Client: The target is sulfhydryl oxidase from Petromyzon marinus: MDEGAEEGGARKGAAAGSAATEEAEQRRAAAAAAAAAECPADREELGRSTWTFLHTMAAYYPEQPSAQQRRDMGELVRLFSRFYPCEDCAKDMRERLETRPPDTSSRCGLSQWMCGLHNDVNRRLGKPQFDCSRVDERWKDGWSDGSCD

The starting design is an antibody Fv: VH: EVQLQESGPSLVKPSQTLSLTCSVTGDSSGDDAWSWIRKFPGNKLEYMGYITSDYSNKYHPSLKSRISITRDTSKNQHYLQLSSVTTEDTATYYCANAMFYYWGEGTLVTVSA VL: DIVLTQSPATLSVTPGDSVSLSCRASQSVEHELHWYQQKSHESPRLLIKYAKLLDSGIPSRFSGSGSGTDFTLSINSVETEDFGMYFCQQGINDLLTFGGGTKLEIK

The predicted pose of the binder on its target:
């Protein structure tokens, strides 16, 4: 999946002048209204949502899946790669899936495979690698310090 | 559930082409990439390359000029050809799926005059 | 190519001993490091995947540790069926490579 970094906004102090301040506030309100208008996702937003879905799916996959569940999960991931609406991303994913197919043997295996796939994308984009020993905290249980409670 | 079996000659003369077949049976999920690996005397394993469902190949650089991996999806078979063999190509040859969860039994190929 | 260097090349032990086998990668393979066992006259068998995750049916006396470039396979209280060859394998890219192997043999 292709995912860009989420843009962080810097908080800026208000400039002088009541008219300029009011115009700045109106532009911020218009931007918030446009976001609330539920516009089509761009590539970055789609990528973030897609990783959330894929990792969550892996985190809730059975630890001892049946033979049918293993086949179905492998087929689901393969079919997903055919229809993901970024042809360059989807082609790259399809090629990787054929040489390093999803580990459908267990929840832990699928979660680790998904983390590895995501880290391949992070490496291509120059982003930090995620520590795959923490996938359950990130995608299922929440951080152990309670910050997701 | 997936079973792989190598077949082909056990003796090949130097300068000839080594040709092996891997037959795949049992339940496999979708089209996988299929690999060849060899084990030399002295227990060194060498990954030789793979072929994808789209018939794309990736070969170990040391073998690139001599190796061909092909497949016939209708027969559930894939094939290894290694040209211009020498005695240093004597090894046990395995086929496997891309993740190496399933390995064939292996077949010893001796290259000898 | 990513070179995997295994040490020691041979490890002679008595059943009941605990042992550690080393695999060092020439560049980071992150957690994409897997361990295989090969007994005489058998095909390789996957033991540990992703550095630390035991494959289904593998006894708990086997464990793996490490990340990046330095990895260890540990066998706690070696049993007679454990003797054979052990290989590490990296899966970070499409040109997969194996280590040179460690032979675990009876003293």
């Amino acid at each position: 999946m292709d995912e860009g970094a989420e843009e962080g906004g810097a908080r800026k102090g208000a400039a002088a002048g009541s008219a300029a301040t009011e115009e700045a506030e109106q532009r911020r309100a218009a931007a918030a209204a446009a976001a609330a208008a539920e516009c089509p996702a761009d590539r970055e937003e789609l990528g973030r949502s897609t990783w959330t879905f894929l990792h969550t799916m892996a985190a809730y996959y059975p630890e001892q899946p049946s033979a049918q569940q293993r086949r179905d999960m492998g087929e689901l991931v393969r079919l997903f790669s055919r229809f993901y609406p970024c042809e360059d991303c989807a082609k790259d994913m399809r090629e990787r899936l054929e040489t390093r197919p999803p580990d459908t043997s267990s929840r832990c295996g699928l979660s680790q495979w998904m983390c590895g796939l995501h880290n391949d994308v992070n490496r291509r984009l120059g982003k930090p690698q995620f520590d795959c020993s923490r996938v359950d905290e990130r995608w299922k249980d929440g951080w152990s310090d309670g910050s997701c409670d | 559930e997936v079973q792989l079996q190598e077949s082909g000659p056990s003796l090949v003369k130097p300068s000839q082409t080594l040709s092996l077949t891997c037959s795949v049976t049992g339940d496999s999920s979708g089209d996988d990439a299929w690999s060849w690996i060899r084990k030399f005397p002295g227990n060194k394993l060498e990954y030789m390359g793979y072929i994808t469902s789209d018939y794309s190949n990736k070969y170990h650089p040391s073998l690139k000029s001599r190796i061909s991996i092909t497949r016939d999806t209708s027969k559930n078979q894939h094939y290894l050809q290694l040209s211009s063999v020498t005695t240093e190509d004597t090894a046990t040859y395995y086929c496997a799926n891309a993740m190496f969860y399933y390995w064939g039994e292996g077949t010893l190929v001796t290259v000898s005059a | 190519d990513i070179v995997l260097t295994q040490s020691p090349a041979t490890l002679s032990v008595t059943p009941g001993d605990s042992v550690s086998l080393s695999c060092r990668a020439s560049q980071s393979v992150e957690h994409e490091l897997h361990w295989y066992q090969q007994k005489s006259h058998e095909s390789p068998r996957l033991l540990i995947k992703y550095a630390k995750l035991l494959d289904s049916g593998i006894p708990s006396r086997f464990s793996g540790s490490g990340s990046g470039t330095d990895f260890t396979l540990s066998i706690n209280s070696v049993e007679t069926e454990d003797f054979g060859m052990y290989f590490c394998q990296q899966g970070i890219n499409d040109l997969l490579t194996f280590g040179g192997g460690t032979k675990l043999e009876i003293k």

Consultant: Every structure and effect we discuss is computed, not measured.

Client: Numbering each chain sequentially, does VH p.Ala98Tyr do anything to binding at all?

Consultant: Yes, it is predicted to weaken it greatly. VH Ala98, in CDR-H3, rests against the target's Pro101. With tyrosine there, the complex has no reliable placement. A small methyl group probably fits beside the proline where a large aromatic ring cannot.

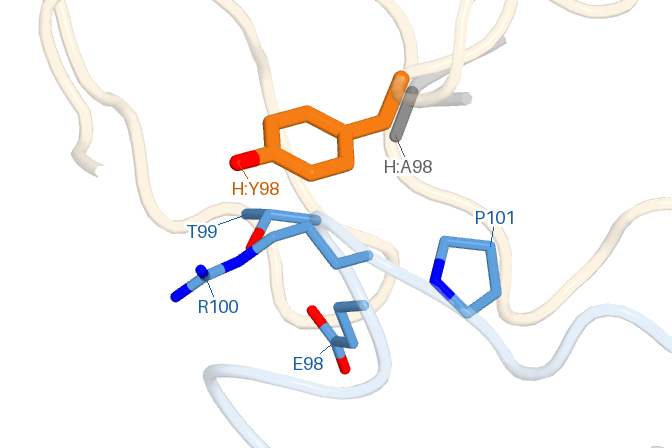
VH p.Ala98Tyr laid onto the earlier pose near target Glu98, Thr99, Arg100 and Pro101, with the old side chain gray, the new one orange and target residues blue. Only one of the repeated predictions is pictured each time, with dashes for its possible hydrogen bonds; the discussion ignores those that don't recur across predictions.

Client: Does the binder bind the target better with VH p.Ser53Gly/VL p.Ile92Val?

Consultant: No, it is predicted to bind far worse. VH Ser53, in CDR-H2, has no consistent contact with the target. VL Ile92, in CDR-L3, lies against the target's Arg123 and hydrogen-bonds through its backbone to Arg100. The variant's position on the target is uncertain. Shortening the isoleucine is the more obvious suspect, but this trial cannot separate the edits.

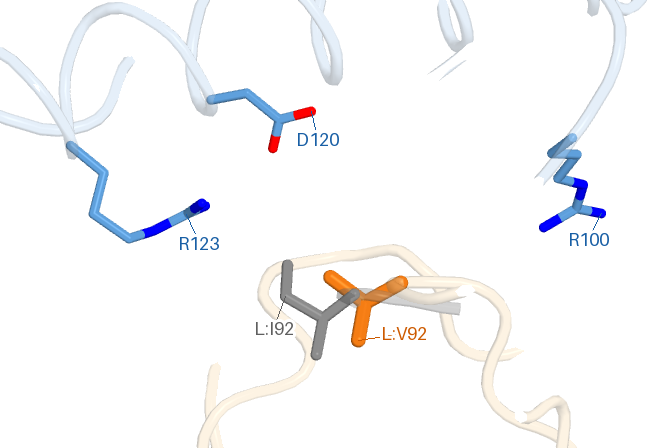
VL p.Ile92Val with target Arg100, Asp120 and Arg123.

Client: Does VH p.Ala33Glu weaken or strengthen binding to the target?

Consultant: It weakens predicted binding sharply. VH Ala33, in CDR-H1, makes no lasting contact, yet glutamate there leaves the binder without a dependable pose. The nearby stretch of target includes Glu95 and Glu98, so an added negative charge may be repelled.

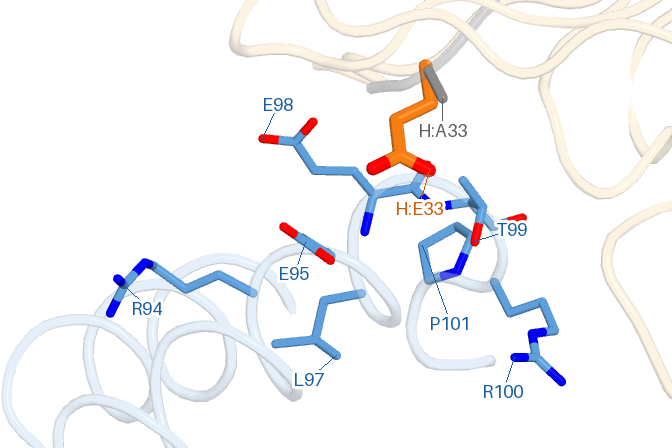
VH p.Ala33Glu laid onto the earlier pose near target residues including Glu95, Leu97 and Glu98.

Client: If we introduce VL p.Asp94Pro, should we expect the binder to improve?

Consultant: Yes, an improvement is expected. VL Asp94, in CDR-L3, only grazes the target's Thr99, and proline grazes both Thr99 and Arg100. Such light contacts explain little. Proline may stiffen the loop in a useful shape, or removing the charge may help. This becomes the best design so far.

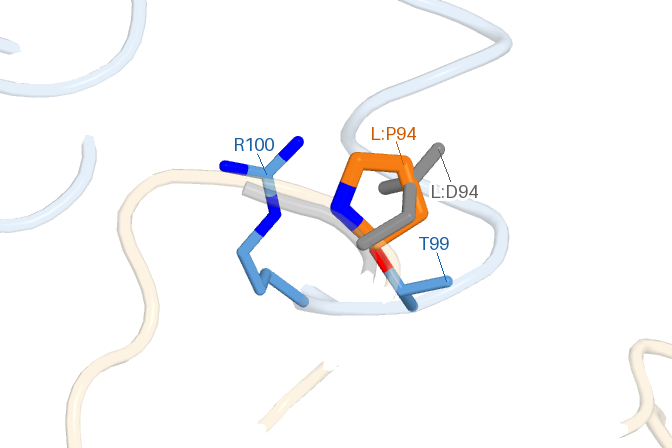
VL p.Asp94Pro with target Thr99 and Arg100.

Client: With VL Pro94 in place, does VL p.Ile92Val alone do anything to binding?

Consultant: Yes, it greatly weakens predicted binding. VL Ile92 has its backbone bond to the target's Arg100 and its side chain against Arg123, whereas the valine variant finds no trustworthy pose. Valine is just one carbon smaller, which suggests that isoleucine's extra reach toward Arg123 matters.

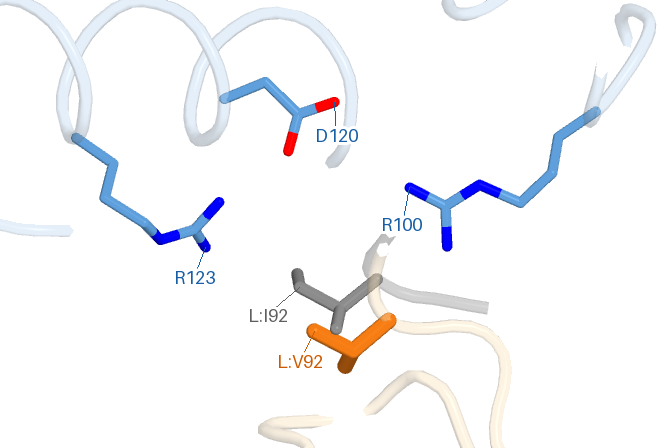
VL p.Ile92Val beside target Arg100, Asp120 and Arg123.

Client: Does the binder bind better with VH p.Ala33Val/p.Met99Ser?

Consultant: Yes, better, according to the prediction. VH Val33 reaches the target's Glu98, where alanine had no regular contact. In CDR-H3, VH Met99 lay against the target's Arg100 and Pro101, and serine keeps only Pro101. VH Tyr101 also loses its hydrogen bond to the target's Asp103.

Valine may fill space beside Glu98 without the repulsion suspected for glutamate, though neither edit can take the credit alone. Both join VL Pro94 in the best design so far.

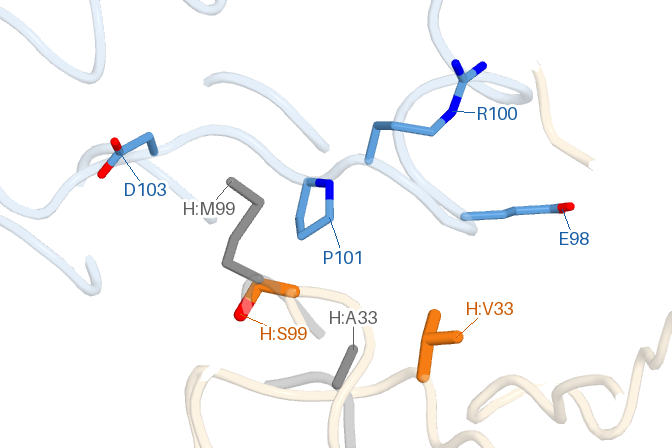
VH p.Ala33Val/p.Met99Ser with target Glu98, Arg100, Pro101 and Asp103.

Client: On that background, does VL p.Ile92Val weaken or strengthen binding?

Consultant: It weakens it, by a wide predicted margin. VL Val92 only brushes the target's Arg123 and lacks isoleucine's backbone bond to Arg100. Since valine has the same backbone groups, I infer that the full side chain helps seat the loop where that bond can form.

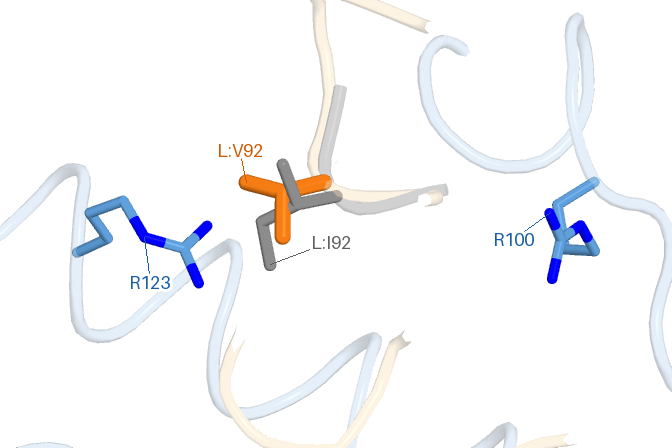
VL p.Ile92Val with target Arg100 and Arg123.

Client: Should we expect an improvement from VL p.Lys49Tyr?

Consultant: No, expect a steep decline. VL Lys49 is a framework residue, yet it lies against the target's Asp103, forms a salt bridge with it and hydrogen-bonds to Ser105. With tyrosine, no convincing pose emerges. Tyrosine can donate a hydrogen bond, but it lacks the positive charge and flexibility that seem to suit this target loop.

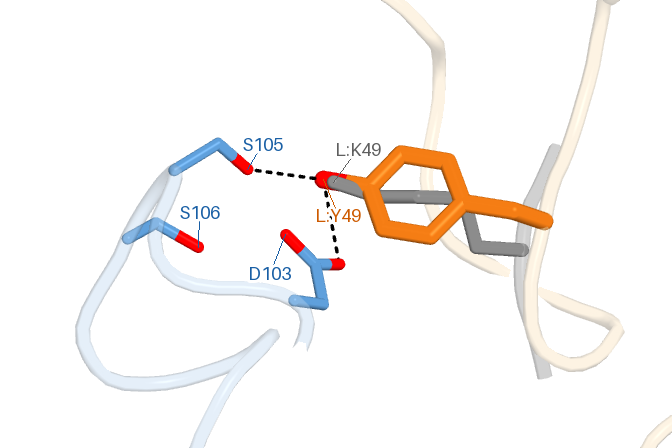
VL p.Lys49Tyr with target Asp103, Ser105 and Ser106.

Client: Does VH p.Asp54Ser do anything to binding?

Consultant: Yes, predicted binding becomes much weaker. VH Asp54, in CDR-H2, has no stable contact. Serine there hydrogen-bonds to the target's Glu98, as does VH Thr52, and VL Pro94 settles against the target's Thr99. But VH Tyr50 loses its hydrogen bond and close fit with Glu98, and VH Ser99 leaves the target's Pro101. The new contacts apparently come with a shifted pose and do not make up for those lost.

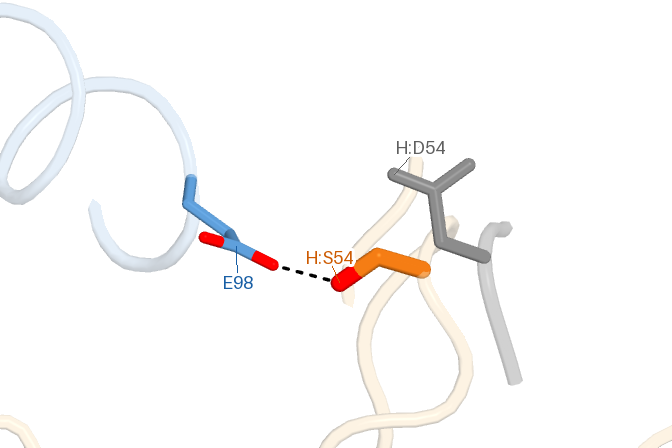
VH p.Asp54Ser with target Glu98, the old binder laid onto the new pose.

Client: Does the binder bind better with VL p.His31Asn/p.Ile92Val?

Consultant: No, far worse in the prediction. VL His31, in CDR-L1, hydrogen-bonds to the backbone and side chain of the target's Gln112 and nestles against Gln112 and Cys132. Asparagine keeps only the side-chain bond. VL Val92 merely skims the target's Arg100, without isoleucine's backbone bond or its contact with Arg123.

VH Ser29 gains a contact with the target's Arg71, and VL Glu32 a salt bridge with Arg100, but VH Tyr50 and VH Ser99 again lose the target's Glu98 and Pro101. The valine is already costly alone, so the asparagine's share is unclear.

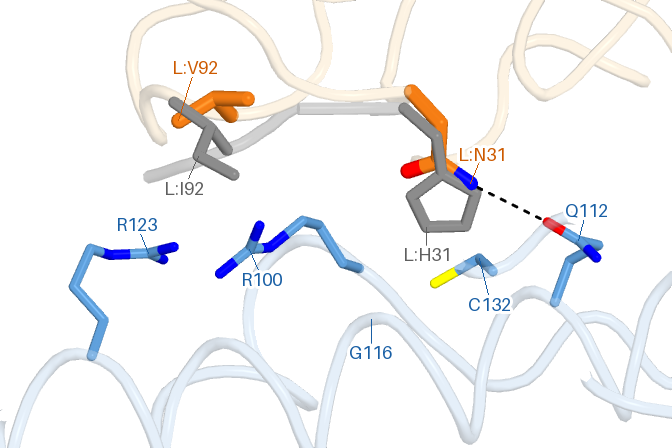
VL p.His31Asn/p.Ile92Val with target Arg100, Gln112, Gly116, Arg123 and Cys132.

Client: Does VH p.Ser53Arg/VL p.His31Asn weaken or strengthen binding?

Consultant: It is predicted to weaken it substantially. VH Arg53 just reaches the target's Glu75, where serine had no firm contact. VL Asn31 again keeps a hydrogen bond to the target's Gln112, but loses the backbone bond and the snug fit against Gln112 and Cys132. Histidine's ring probably supplies a surface that the smaller amide cannot, though the arginine could also contribute to the decline.

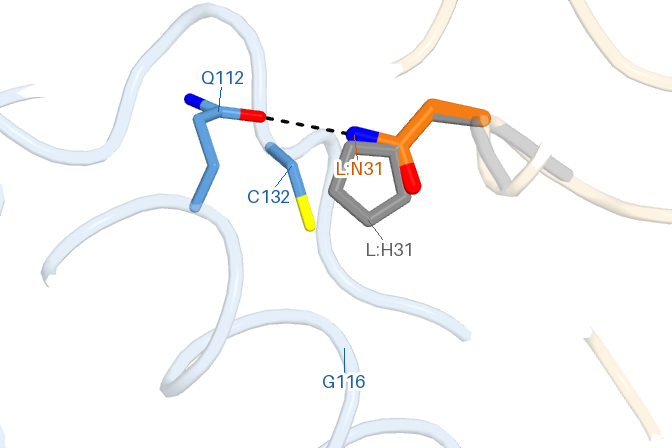
VL p.His31Asn with target Gln112, Gly116 and Cys132.

Client: If we introduce VL p.Glu32Gln, should the binder improve?

Consultant: No, a large decline is expected. VL Glu32, in CDR-L1, forms a salt bridge with the target's Arg96, and the glutamine variant cannot be placed with confidence. Glutamine has nearly the same shape but is neutral, so the negative charge is probably what counts.

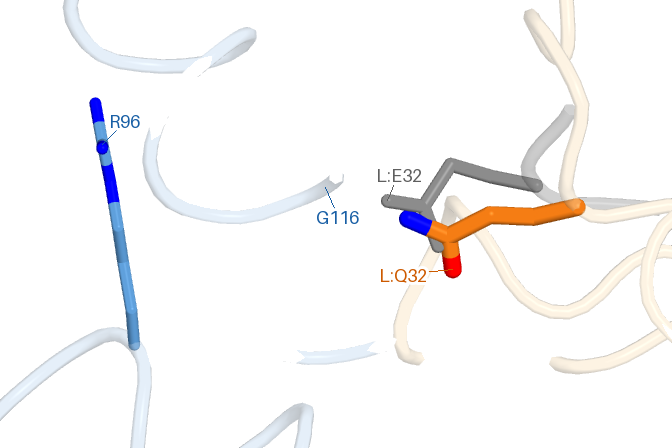
VL p.Glu32Gln with target Arg96 and Gly116.

Client: Does VH p.Thr52Asp/VL p.Gly91Pro do anything to binding?

Consultant: Yes, it weakens modelled binding severely. At VH position 52, in CDR-H2, threonine and aspartate both sit at the edge of contact with the target's Glu98. In CDR-L3, VL Pro91 presses against the target's Arg100, but the backbone bonds from VL Gly91 and VL Ile92 to that arginine are gone.

VL Glu32 gains a salt bridge with Arg100, yet both it and VL Glu30 come close to the target's like-charged Asp120. VH Ser99 loses the target's Pro101, and VL Lys49 fits less closely against Asp103. Proline may distort the loop, and aspartate may repel Glu98, but their effects cannot be separated here.

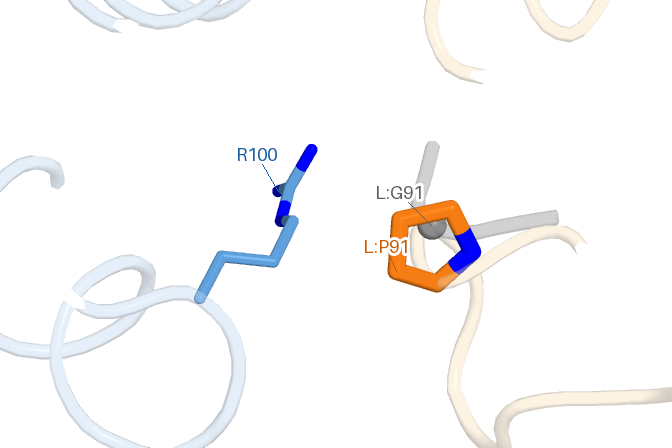
VL p.Gly91Pro with target Arg100.

Client: Does the binder bind better with VL p.Asn93Ser?

Consultant: No, predicted binding is about the same. Asparagine and serine at this CDR-L3 position both make only glancing contact with the target's Arg100, so exchanging these small polar residues seems to matter little. The best design so far keeps VL Asn93.

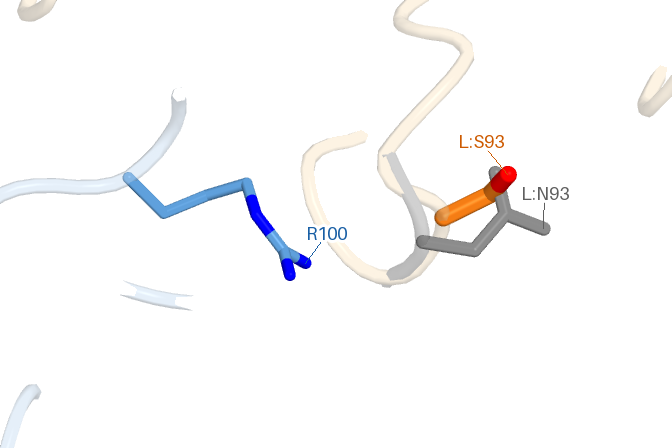
VL p.Asn93Ser with target Arg100.

Client: Which design is best overall?

Consultant: The one carrying VH p.Ala33Val/p.Met99Ser and VL p.Asp94Pro. It is predicted to bind far better than the start, with a confidently modelled interface.

Its sequence is: VH: EVQLQESGPSLVKPSQTLSLTCSVTGDSSGDDVWSWIRKFPGNKLEYMGYITSDYSNKYHPSLKSRISITRDTSKNQHYLQLSSVTTEDTATYYCANASFYYWGEGTLVTVSA VL: DIVLTQSPATLSVTPGDSVSLSCRASQSVEHELHWYQQKSHESPRLLIKYAKLLDSGIPSRFSGSGSGTDFTLSINSVETEDFGMYFCQQGINPLLTFGGGTKLEIK

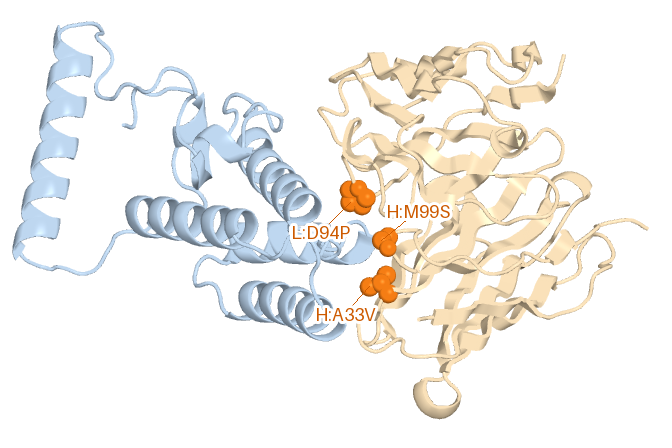
The whole final complex, with the target pale blue, the binder pale orange and side chains that differ from the start as orange spheres.

Client: So what does this target want from a binder?

Consultant: The predictions favor charges matched to the target's: VL Glu32 for Arg96, and VL Lys49 for Asp103. Salt bridges from VL Glu30 to Arg123 and VH Asp27 to Arg71 also appear, though no trial edits them.

They favor full-length VL Ile92 against the target's Arg123, with its backbone and that of VL Gly91 bonded to Arg100, and proline at VL position 94. VL His31 appears to suit the target's Gln112 and Cys132, while the unedited VL Tyr50 and VL Leu53 offer nonpolar surface to Trp113 and Cys108.

Along the target's Glu98 to Pro101, they favor uncharged VH Val33, the ring and hydroxyl of VH Tyr50, and small VH Ala98 and VH Ser99.

They argue against a bulky ring at VH position 98, an acid at VH position 33, shortening VL Ile92, or removing the charge from VL Glu32 or VL Lys49. They also favor keeping VH Asp54, since the hydrogen bonds gained by replacing it come with the loss of established contacts.